# Side-chain recognition in a minibinder against prefoldin subunit 6

The target was prefoldin subunit 6 from Saccharomycetales.

Target sequence: MADLPAQYQSLQSELESFIIARQKLETQLQENKIVMDEFEQLVDETKVYKLTGNVLLPVEQDEARSNVEKRLEFIQSEITKCEKNIKQKQEELEKVRAEIIKMRG

Starting minibinder: GPLTEPEALEESARLLQEVLDRYDIPIGDVELLIFVHKDEKGALVKVVLNVPGDATPEEVAAFRDAMRRMARAFGATPERARSFLEFAQ

Predicted starting complex, target first:
């Protein structure tokens, strides 16, 4: 009850942090989607090399595509977690805002 | 003359390692894919590099420069080179 304005400010700062994190993940997602679009357009003659240890070695196109697909899935999962945190912080902010209004009204 | 494909692969790995050594980044923290297609117009090269999400602007610039040089090592002109720098969580 005391320091409700300070609690509100703290929650708002946390919300901003999650929003920034989501923006970074969304940028990463778009970059990986562009790479996936490139895989969809590969011709059979395209050679793919993957860094293995400290050496670039040939890999099959299907293996390379699978690696990028798994990275997309991971990024999407991280965005989902971040969106849950954002929603939770928004709900907490609304509770604190409502309490501040009740005390002043 | 121009580099052979094995020489371009070695040069590409060297360029990456040079950046990693400069900034003390473990090679296990990065992923590199290079796509090479050669047609009648020459080499078409795509470079995909995934680096730590906390990379500084200086490190990012070094990675982008290395990727440009990798594509050039395969003989791609700027118009036939594409580079994708991605950031790990």
């Amino acid at each position: 009850m005391a320091d409700l304005p300070a609690q509100y400010q703290s929650l708002q700062s946390e919300l901003e942090s999650f929003i920034i994190a989501r923006q970074k993940l969304e940028t990463q997602l778009q970059e990986n989607k562009i790479v996936m679009d490139e895989f969809e357009q590969l011709v059979d003659e395209t050679k793919v090399y993957k860094l293995t240890g400290n050496v670039l070695l040939p890999v099959e196109q299907d293996e390379a595509r699978s690696n990028v697909e798994k990275r997309l899935e991971f990024i999407q999962s991280e965005i989902t977690k971040c969106e849950k945190n954002i929603k939770q912080k928004q709900e907490e902010l609304e509770k604190v805002r409502a309490e501040i209004i009740k005390m002043r009204g | 003359g121009p580099l052979t494909e094995p020489e371009a692969l070695e040069e590409s790995a060297r360029l990456l390692q040079e950046v990693l050594d400069r900034y003390d980044i473990p090679i296990g923290d990065v992923e590199l894919l290079i796509f090479v297609h050669k047609d009648e117009k020459g080499a078409l090269v795509k470079v995909v590099l995934n680096v730590p999400g906390d990379a500084t602007p200086e490190e990012v610039a070094a990675f982008r420069d290395a990727m440009r040089r990798m594509a050039r090592a395969f003989g791609a002109t700027p118009e036939r080179a594409r580079s994708f720098l991605e950031f790990a969580q």

All structures here were modeled, and every effect on binding is a prediction rather than a measurement.

## The binder's third strand and first helix

Introducing F87Q gave no real shift in predicted binding relative to the starting design. Phe87, in the binder's third strand, had formed a backbone hydrogen bond to target Gln28, and glutamine kept it, as might be expected of a main-chain interaction. Binder Glu86 added a hydrogen bond to target Asn32, but the start remained the running best.

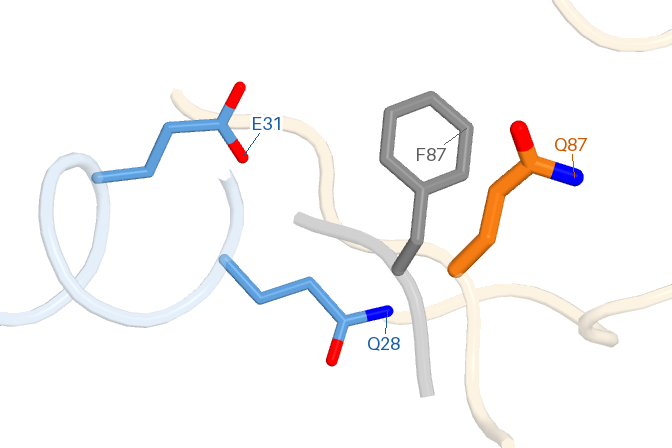
F87Q beside target Gln28 and Glu31, with the old side chain in gray, the new one in orange and target residues in blue. The close-ups each come from a single predicted structure, whose polar contacts are dashed; the discussion ignores those that don't recur across predictions.

S12I rendered the binder neither more nor less potent in the prediction. Ser12, in the first helix, had only grazed target Leu56. The larger, nonpolar isoleucine rested against that leucine, and binder Ile34 gained packing against target Tyr49 and Leu56. These chemically well-matched contacts brought no evident advantage, and the substitution was not kept.

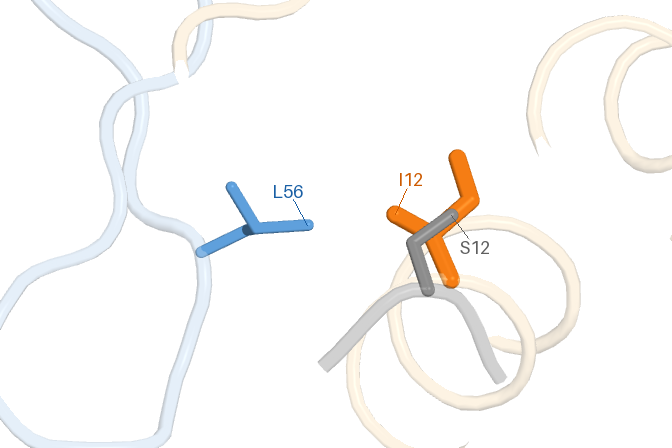
S12I shown with target Leu56.

For A13S, the computed verdict was neutral. Ala13, the next residue along the helix, had lain at the fringe of target Asn54 and Leu56. Serine also brushed target Leu51 and Val55, but all these contacts were faint, which may explain why an added hydroxyl mattered little.

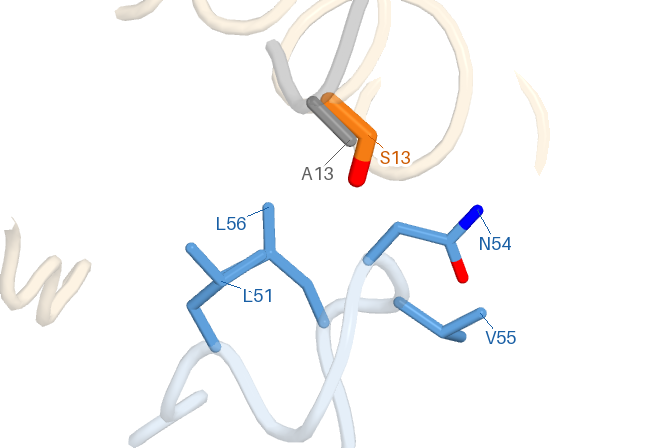
A13S with target Leu51, Asn54, Val55 and Leu56.

Introducing E5A/K46H left predicted binding about where it was. In the first helix, Glu5 had formed a salt bridge with target Lys47 and had both hydrogen-bonded to and leaned on target Tyr49; alanine scarcely reached the tyrosine. In the second strand, His46 stayed against target Glu38 but replaced the lysine's salt bridge with a hydrogen bond. Binder Arg82 also lost its bridge to Glu38. These ion pairs appeared dispensable, perhaps because water competes well for charged groups.

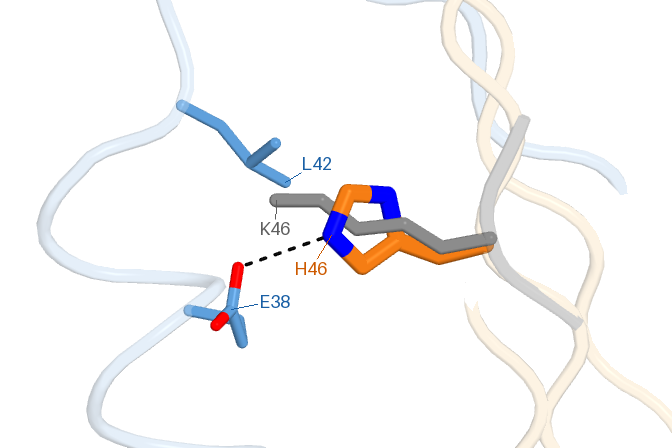
K46H next to target Glu38.

E5W left the binder's modeled potency essentially unchanged. Tryptophan lay against target Lys47, giving up the glutamate's salt bridge to that residue and its contacts with target Tyr49. Either the new packing offset the loss, or position 5 contributed little in both forms.

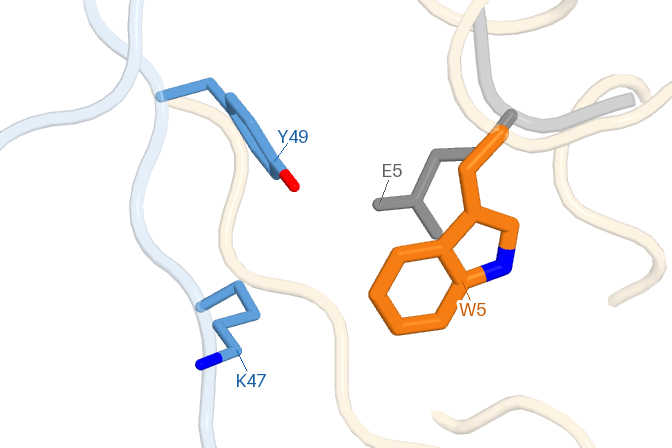
E5W with target Lys47 and Tyr49.

The predicted verdict on V30F/F87S was neutral. Binder Val30, in a loop, had skimmed target Leu51, whereas phenylalanine found no lasting partner on the target, and nearby binder Ile27 came away from target Leu51 and Asn54. Ser87 preserved the backbone bond to target Gln28, while binder Glu86 gained packing against Gln28 and a hydrogen bond to target Asn32. Losses in one region may have balanced gains in the other.

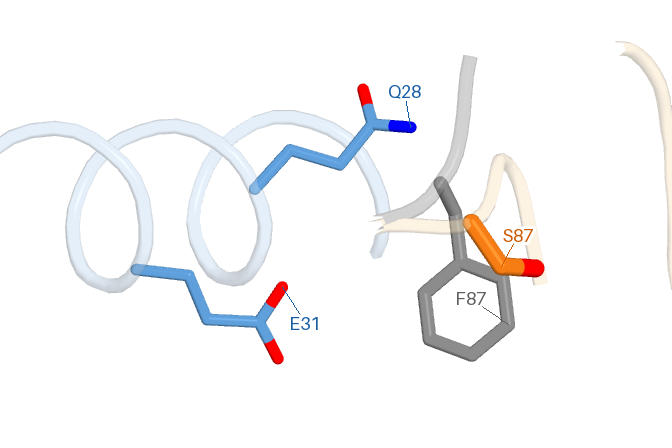
F87S with target Gln28 and Glu31.

Introducing L9K produced no appreciable change in expected binding. Leu9, in the first helix, had rested on target Tyr49 and Leu56, and lysine did the same, while binder Phe74 also came against Tyr49. The methylene groups of lysine can stand in for a hydrophobic side chain while its charge reaches toward water, a plausible reason for the tolerance.

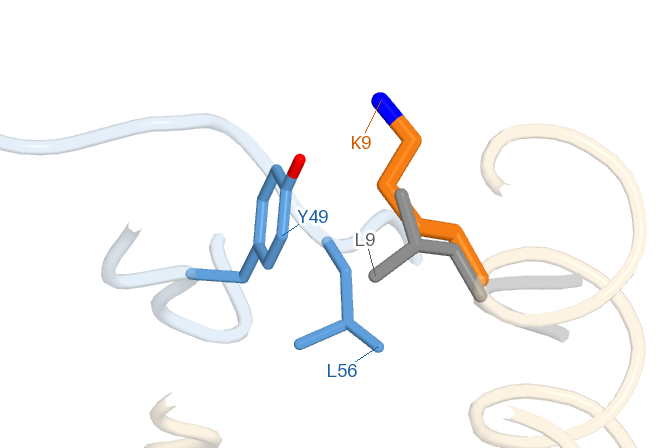
L9K with target Tyr49 and Leu56.

## The target's strand surface and helical face

L9D/E86D rendered the binder less potent in the prediction. Asp9 still touched target Tyr49 and Leu56. In the third strand, Asp86 kept the salt bridge to target Arg71, packed against that residue and hydrogen-bonded to target Asn32. Elsewhere, binder Phe74 gained packing on target Tyr49 as binder Glu5 lost it, and binder Phe84 withdrew from target Glu38. Unlike lysine, aspartate holds its charge close to the backbone, which may be costly beside a nonpolar patch. Neither substitution was tested alone, however, so the cause remained open.

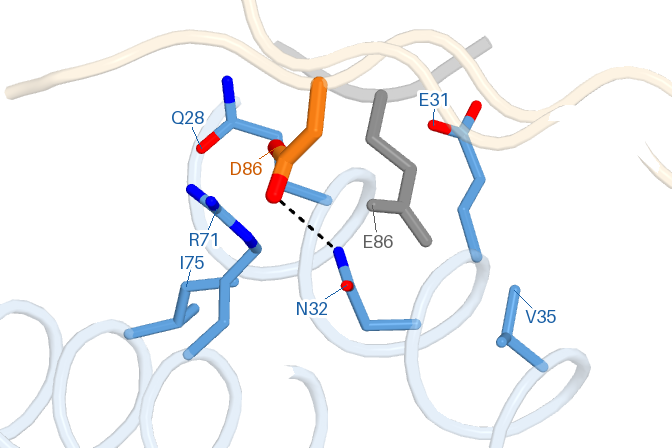
E86D with target Gln28, Glu31, Asn32, Val35, Arg71 and Ile75.

For I34W, the computed verdict was a loss. Binder Ile34, in the first strand, had paired backbone to backbone with target Tyr49. Tryptophan retained that hydrogen bond and added packing against target Tyr49 and Leu56, so the contacts did not explain the decline. Possibly the bulky indole was hard to accommodate where the strands of the two proteins met.

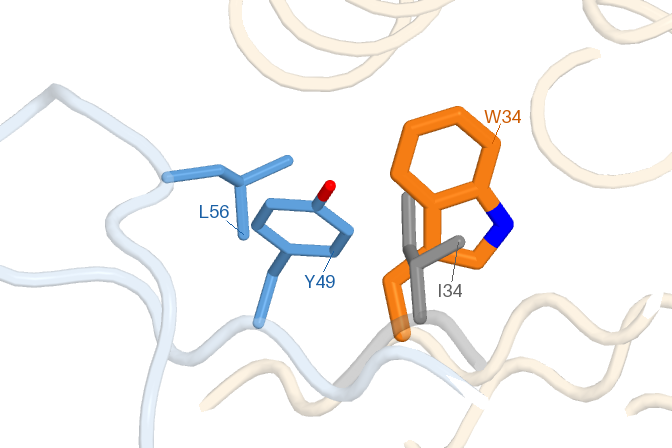
I34W with target Tyr49 and Leu56.

Introducing G53Q/F87I brought no clear shift in predicted binding. The binder's loop residue Gly53 had made a backbone hydrogen bond to target Lys24, and Phe87 another to target Gln28. Both gave way to glancing contacts, Gln53 with Lys24 and Ile87 with target Gln28 and Glu31. Neither bond seemed essential to the starting design, which was still the running best.

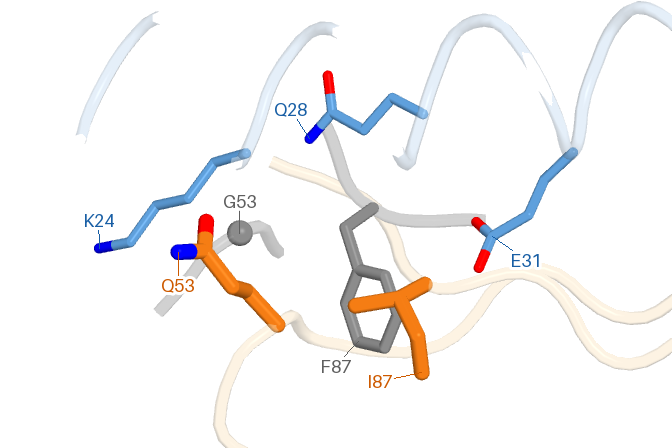
F87I and G53Q with target Lys24, Gln28 and Glu31.

F87H rendered the binder more potent in the model, and this variant became the running best. Where phenylalanine had offered a backbone bond to target Gln28, histidine hydrogen-bonded to target Glu31 through both backbone and side chain. Binder Ala88 took over the backbone bond to Gln28, and binder Glu86 settled against target Glu31 and Val35. The imidazole ring probably placed a hydrogen-bond donor where the target carboxylate could use it. Polarity alone seemed insufficient, since neither glutamine nor serine had made that bond.

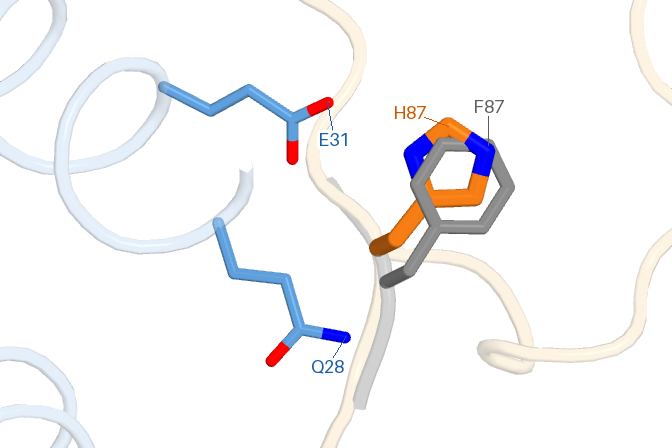
F87H with target Gln28 and Glu31.

The predicted verdict on L33V/E86T was a gain, and both substitutions were carried forward with His87. In the first strand, the smaller Val33 maintained the leucine's contact with target Lys50. Binder Glu86 had lain against target Glu31, Asn32 and Val35 and formed a salt bridge with target Arg71; threonine kept only the packing on Glu31. The contacts thus offered no obvious explanation. Valine and threonine are both β-branched and favor extended backbones, so they may have steadied their strands, although neither could be credited separately.

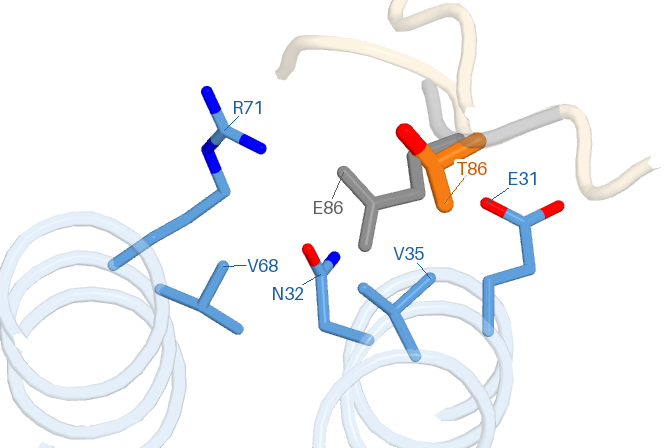
E86T with target Glu31, Asn32, Val35, Val68 and Arg71.

Introducing L9I into this new running best gave no notable shift in computed binding. Isoleucine covered target Tyr49 and Leu56 as leucine had, consistent with a patch that accepted aliphatic chains of different shapes. Leu9 was retained.

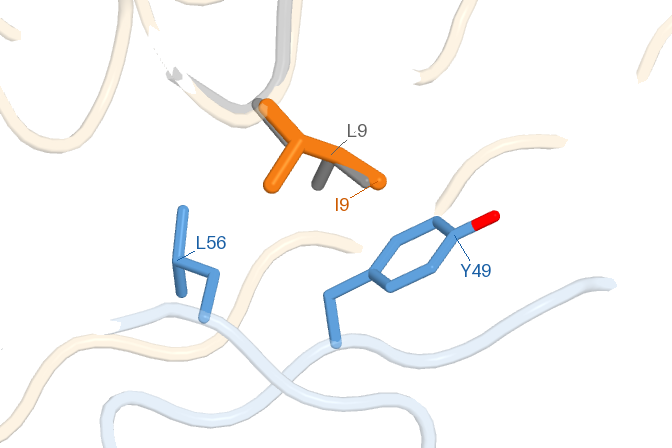
L9I with target Tyr49 and Leu56.

H37A/H87F rendered the binder far less potent in the prediction. His37, in the first strand, had rested against target Val43 and Thr46, and alanine reached only Thr46. Phe87 returned to the backbone bond with target Gln28, abandoning the hydrogen bonds to target Glu31. The binder's own Glu31 gained packing and a salt bridge with target Lys50, and binder Phe84 met target Val35, but these did not compensate. Reversing the favorable F87H probably accounted for part of the decline; the share due to H37A was unknown.

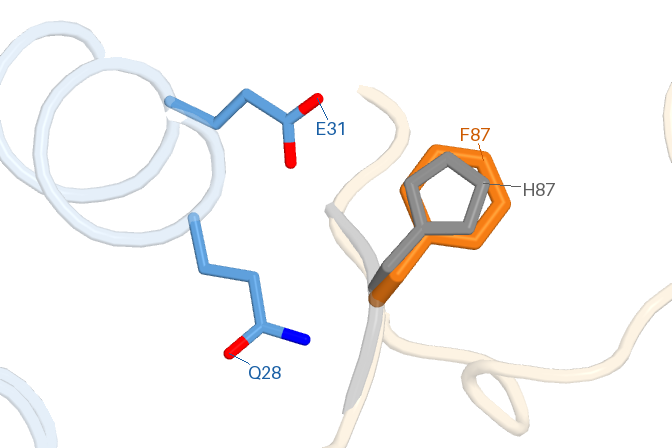
H87F with target Gln28 and Glu31.

## Charged side chains and the paired strands

For R82P, the modeled verdict was neutral. Arg82, in the binder's third strand, had formed a salt bridge with target Glu38, whereas proline made no persistent contact with the target. As in E5A/K46H, this ion pair seemed to add little. The running best kept its arginine.

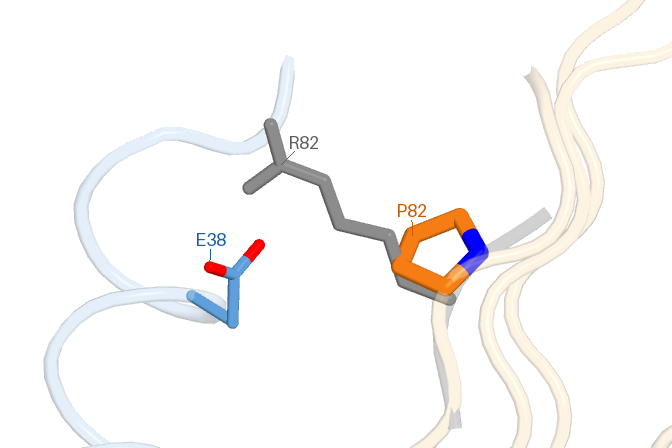
R82P with target Glu38.

Introducing E5A/H87E brought a steep decline in predicted binding. Ala5 lost the glutamate's contacts with target Lys47 and Tyr49. Glu87 lost the histidine's hydrogen bonds and only skirted target Lys24, Gln28 and Glu31, while binder Phe84 gained contact with target Val35. Because E5A had been tolerated in an earlier pair, suspicion fell on position 87, where a carboxylate could repel target Glu31, though this variant did not isolate that effect.

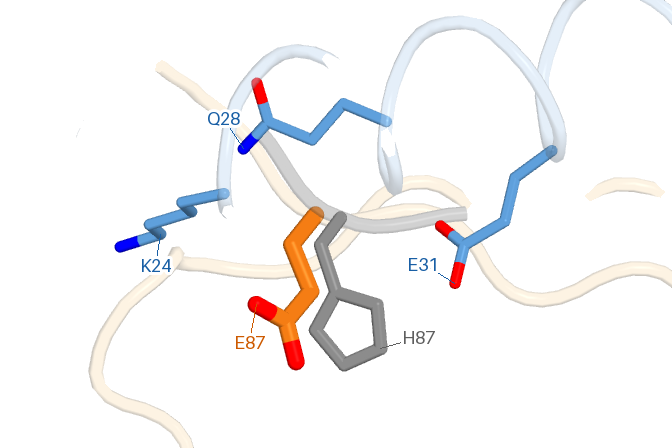
H87E with target Lys24, Gln28 and Glu31.

E5D made the binder neither more nor less potent in the model. The shorter aspartate preserved the charge but lost the salt bridge to target Lys47 and the hydrogen bond to target Tyr49, which it now hardly reached. This strengthened the inference that little depended on position 5.

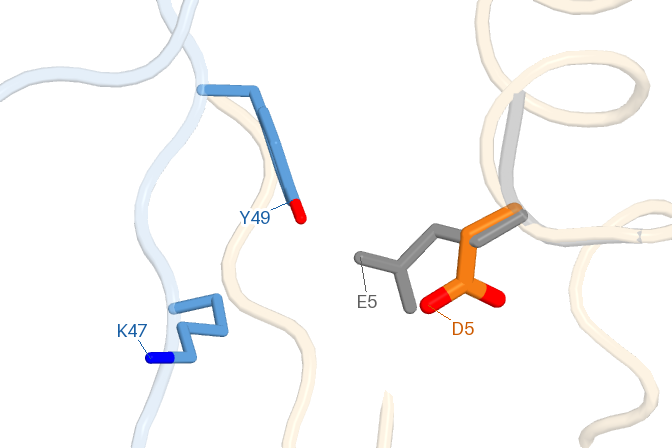
E5D with target Lys47 and Tyr49.

The computed verdict on F35S was a gain, and the variant became the running best. Phe35, in the binder's first strand, had nestled against target Phe39, Leu42 and Val48. Serine made only light contact with target Leu42, Thr46, Lys47 and Val48, but other residues filled in: binder Val33 and Val48 both met target Phe39, and binder Lys46 met target Leu42. Although the aromatic ring had suited this hydrophobic patch chemically, its bulk may have kept the surrounding sheet from settling against the target.

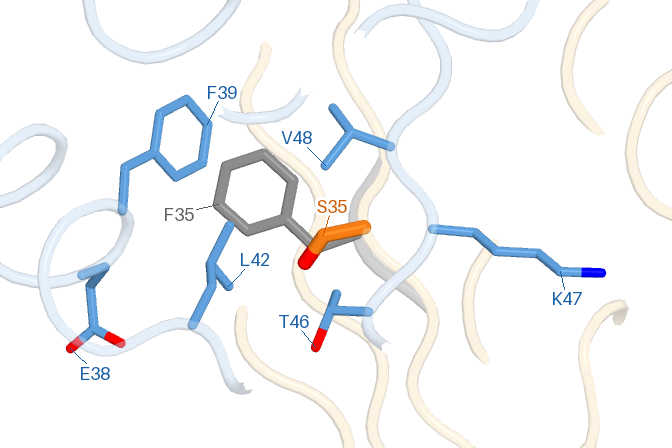
F35S with target Glu38, Phe39, Leu42, Thr46, Lys47 and Val48.

Introducing L32I yielded no meaningful shift in expected binding, and Leu32 was kept. At this first-strand position, isoleucine preserved both the backbone pairing and the packing with target Leu51 but lost the leucine's contact with target Leu56. The interactions that survived may have been the more important ones.

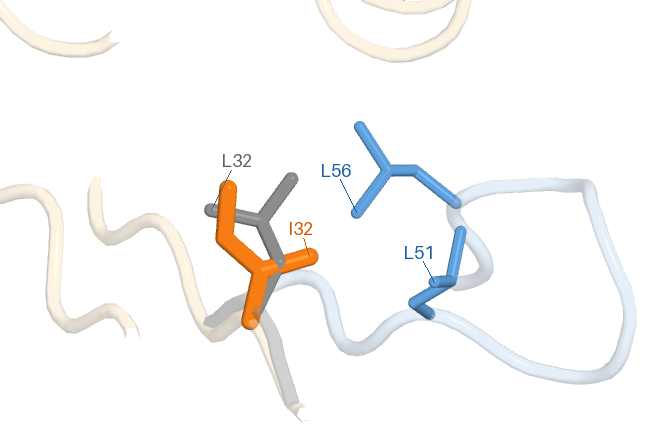
L32I with target Leu51 and Leu56.

## The interface as a whole

The best design overall carried L33V/F35S/E86T/F87H. Its predicted binding was far better than that of the start, and its interface was modeled with confidence.

Final sequence: GPLTEPEALEESARLLQEVLDRYDIPIGDVELVISVHKDEKGALVKVVLNVPGDATPEEVAAFRDAMRRMARAFGATPERARSFLTHAQ

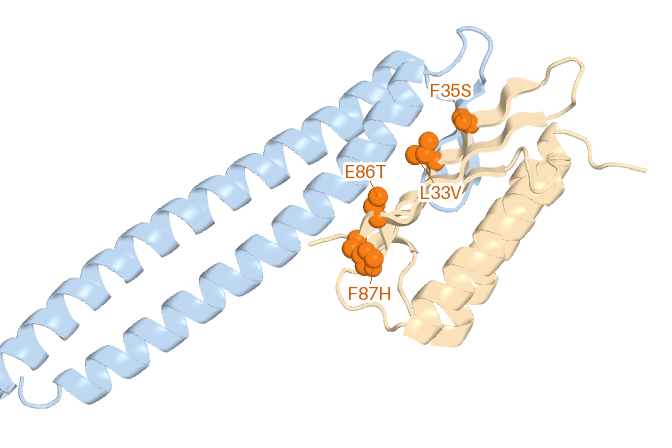
The whole final complex, with the target in pale blue, the binder in pale orange and side chains that differ from the start as orange spheres.

The predictions favored a binder whose first strand paired with the target's, joining the backbones of binder Leu32, Ile34 and Val36 to target Leu51, Tyr49 and Lys47, respectively. Along that strand they preferred modest bulk: isoleucine over tryptophan at position 34 and serine over phenylalanine at 35, with binder Val33 and Val48 covering target Phe39. The β-branched Val33 and Thr86 were favored as a pair. In the helix, position 9 accepted leucine, isoleucine or lysine, each able to lay an aliphatic chain on target Tyr49 and Leu56.

On the target's helical face, the clearest predicted preference was for histidine at binder position 87, hydrogen-bonded to target Glu31. The largest losses came in paired substitutions that replaced it with phenylalanine or glutamate. One of those pairs also removed binder His37, so keeping that residue against target Val43 and Thr46 remained the cautious choice. The models also disfavored aspartates at binder positions 9 and 86 together, and they placed little value on the salt bridges from positions 5 and 82.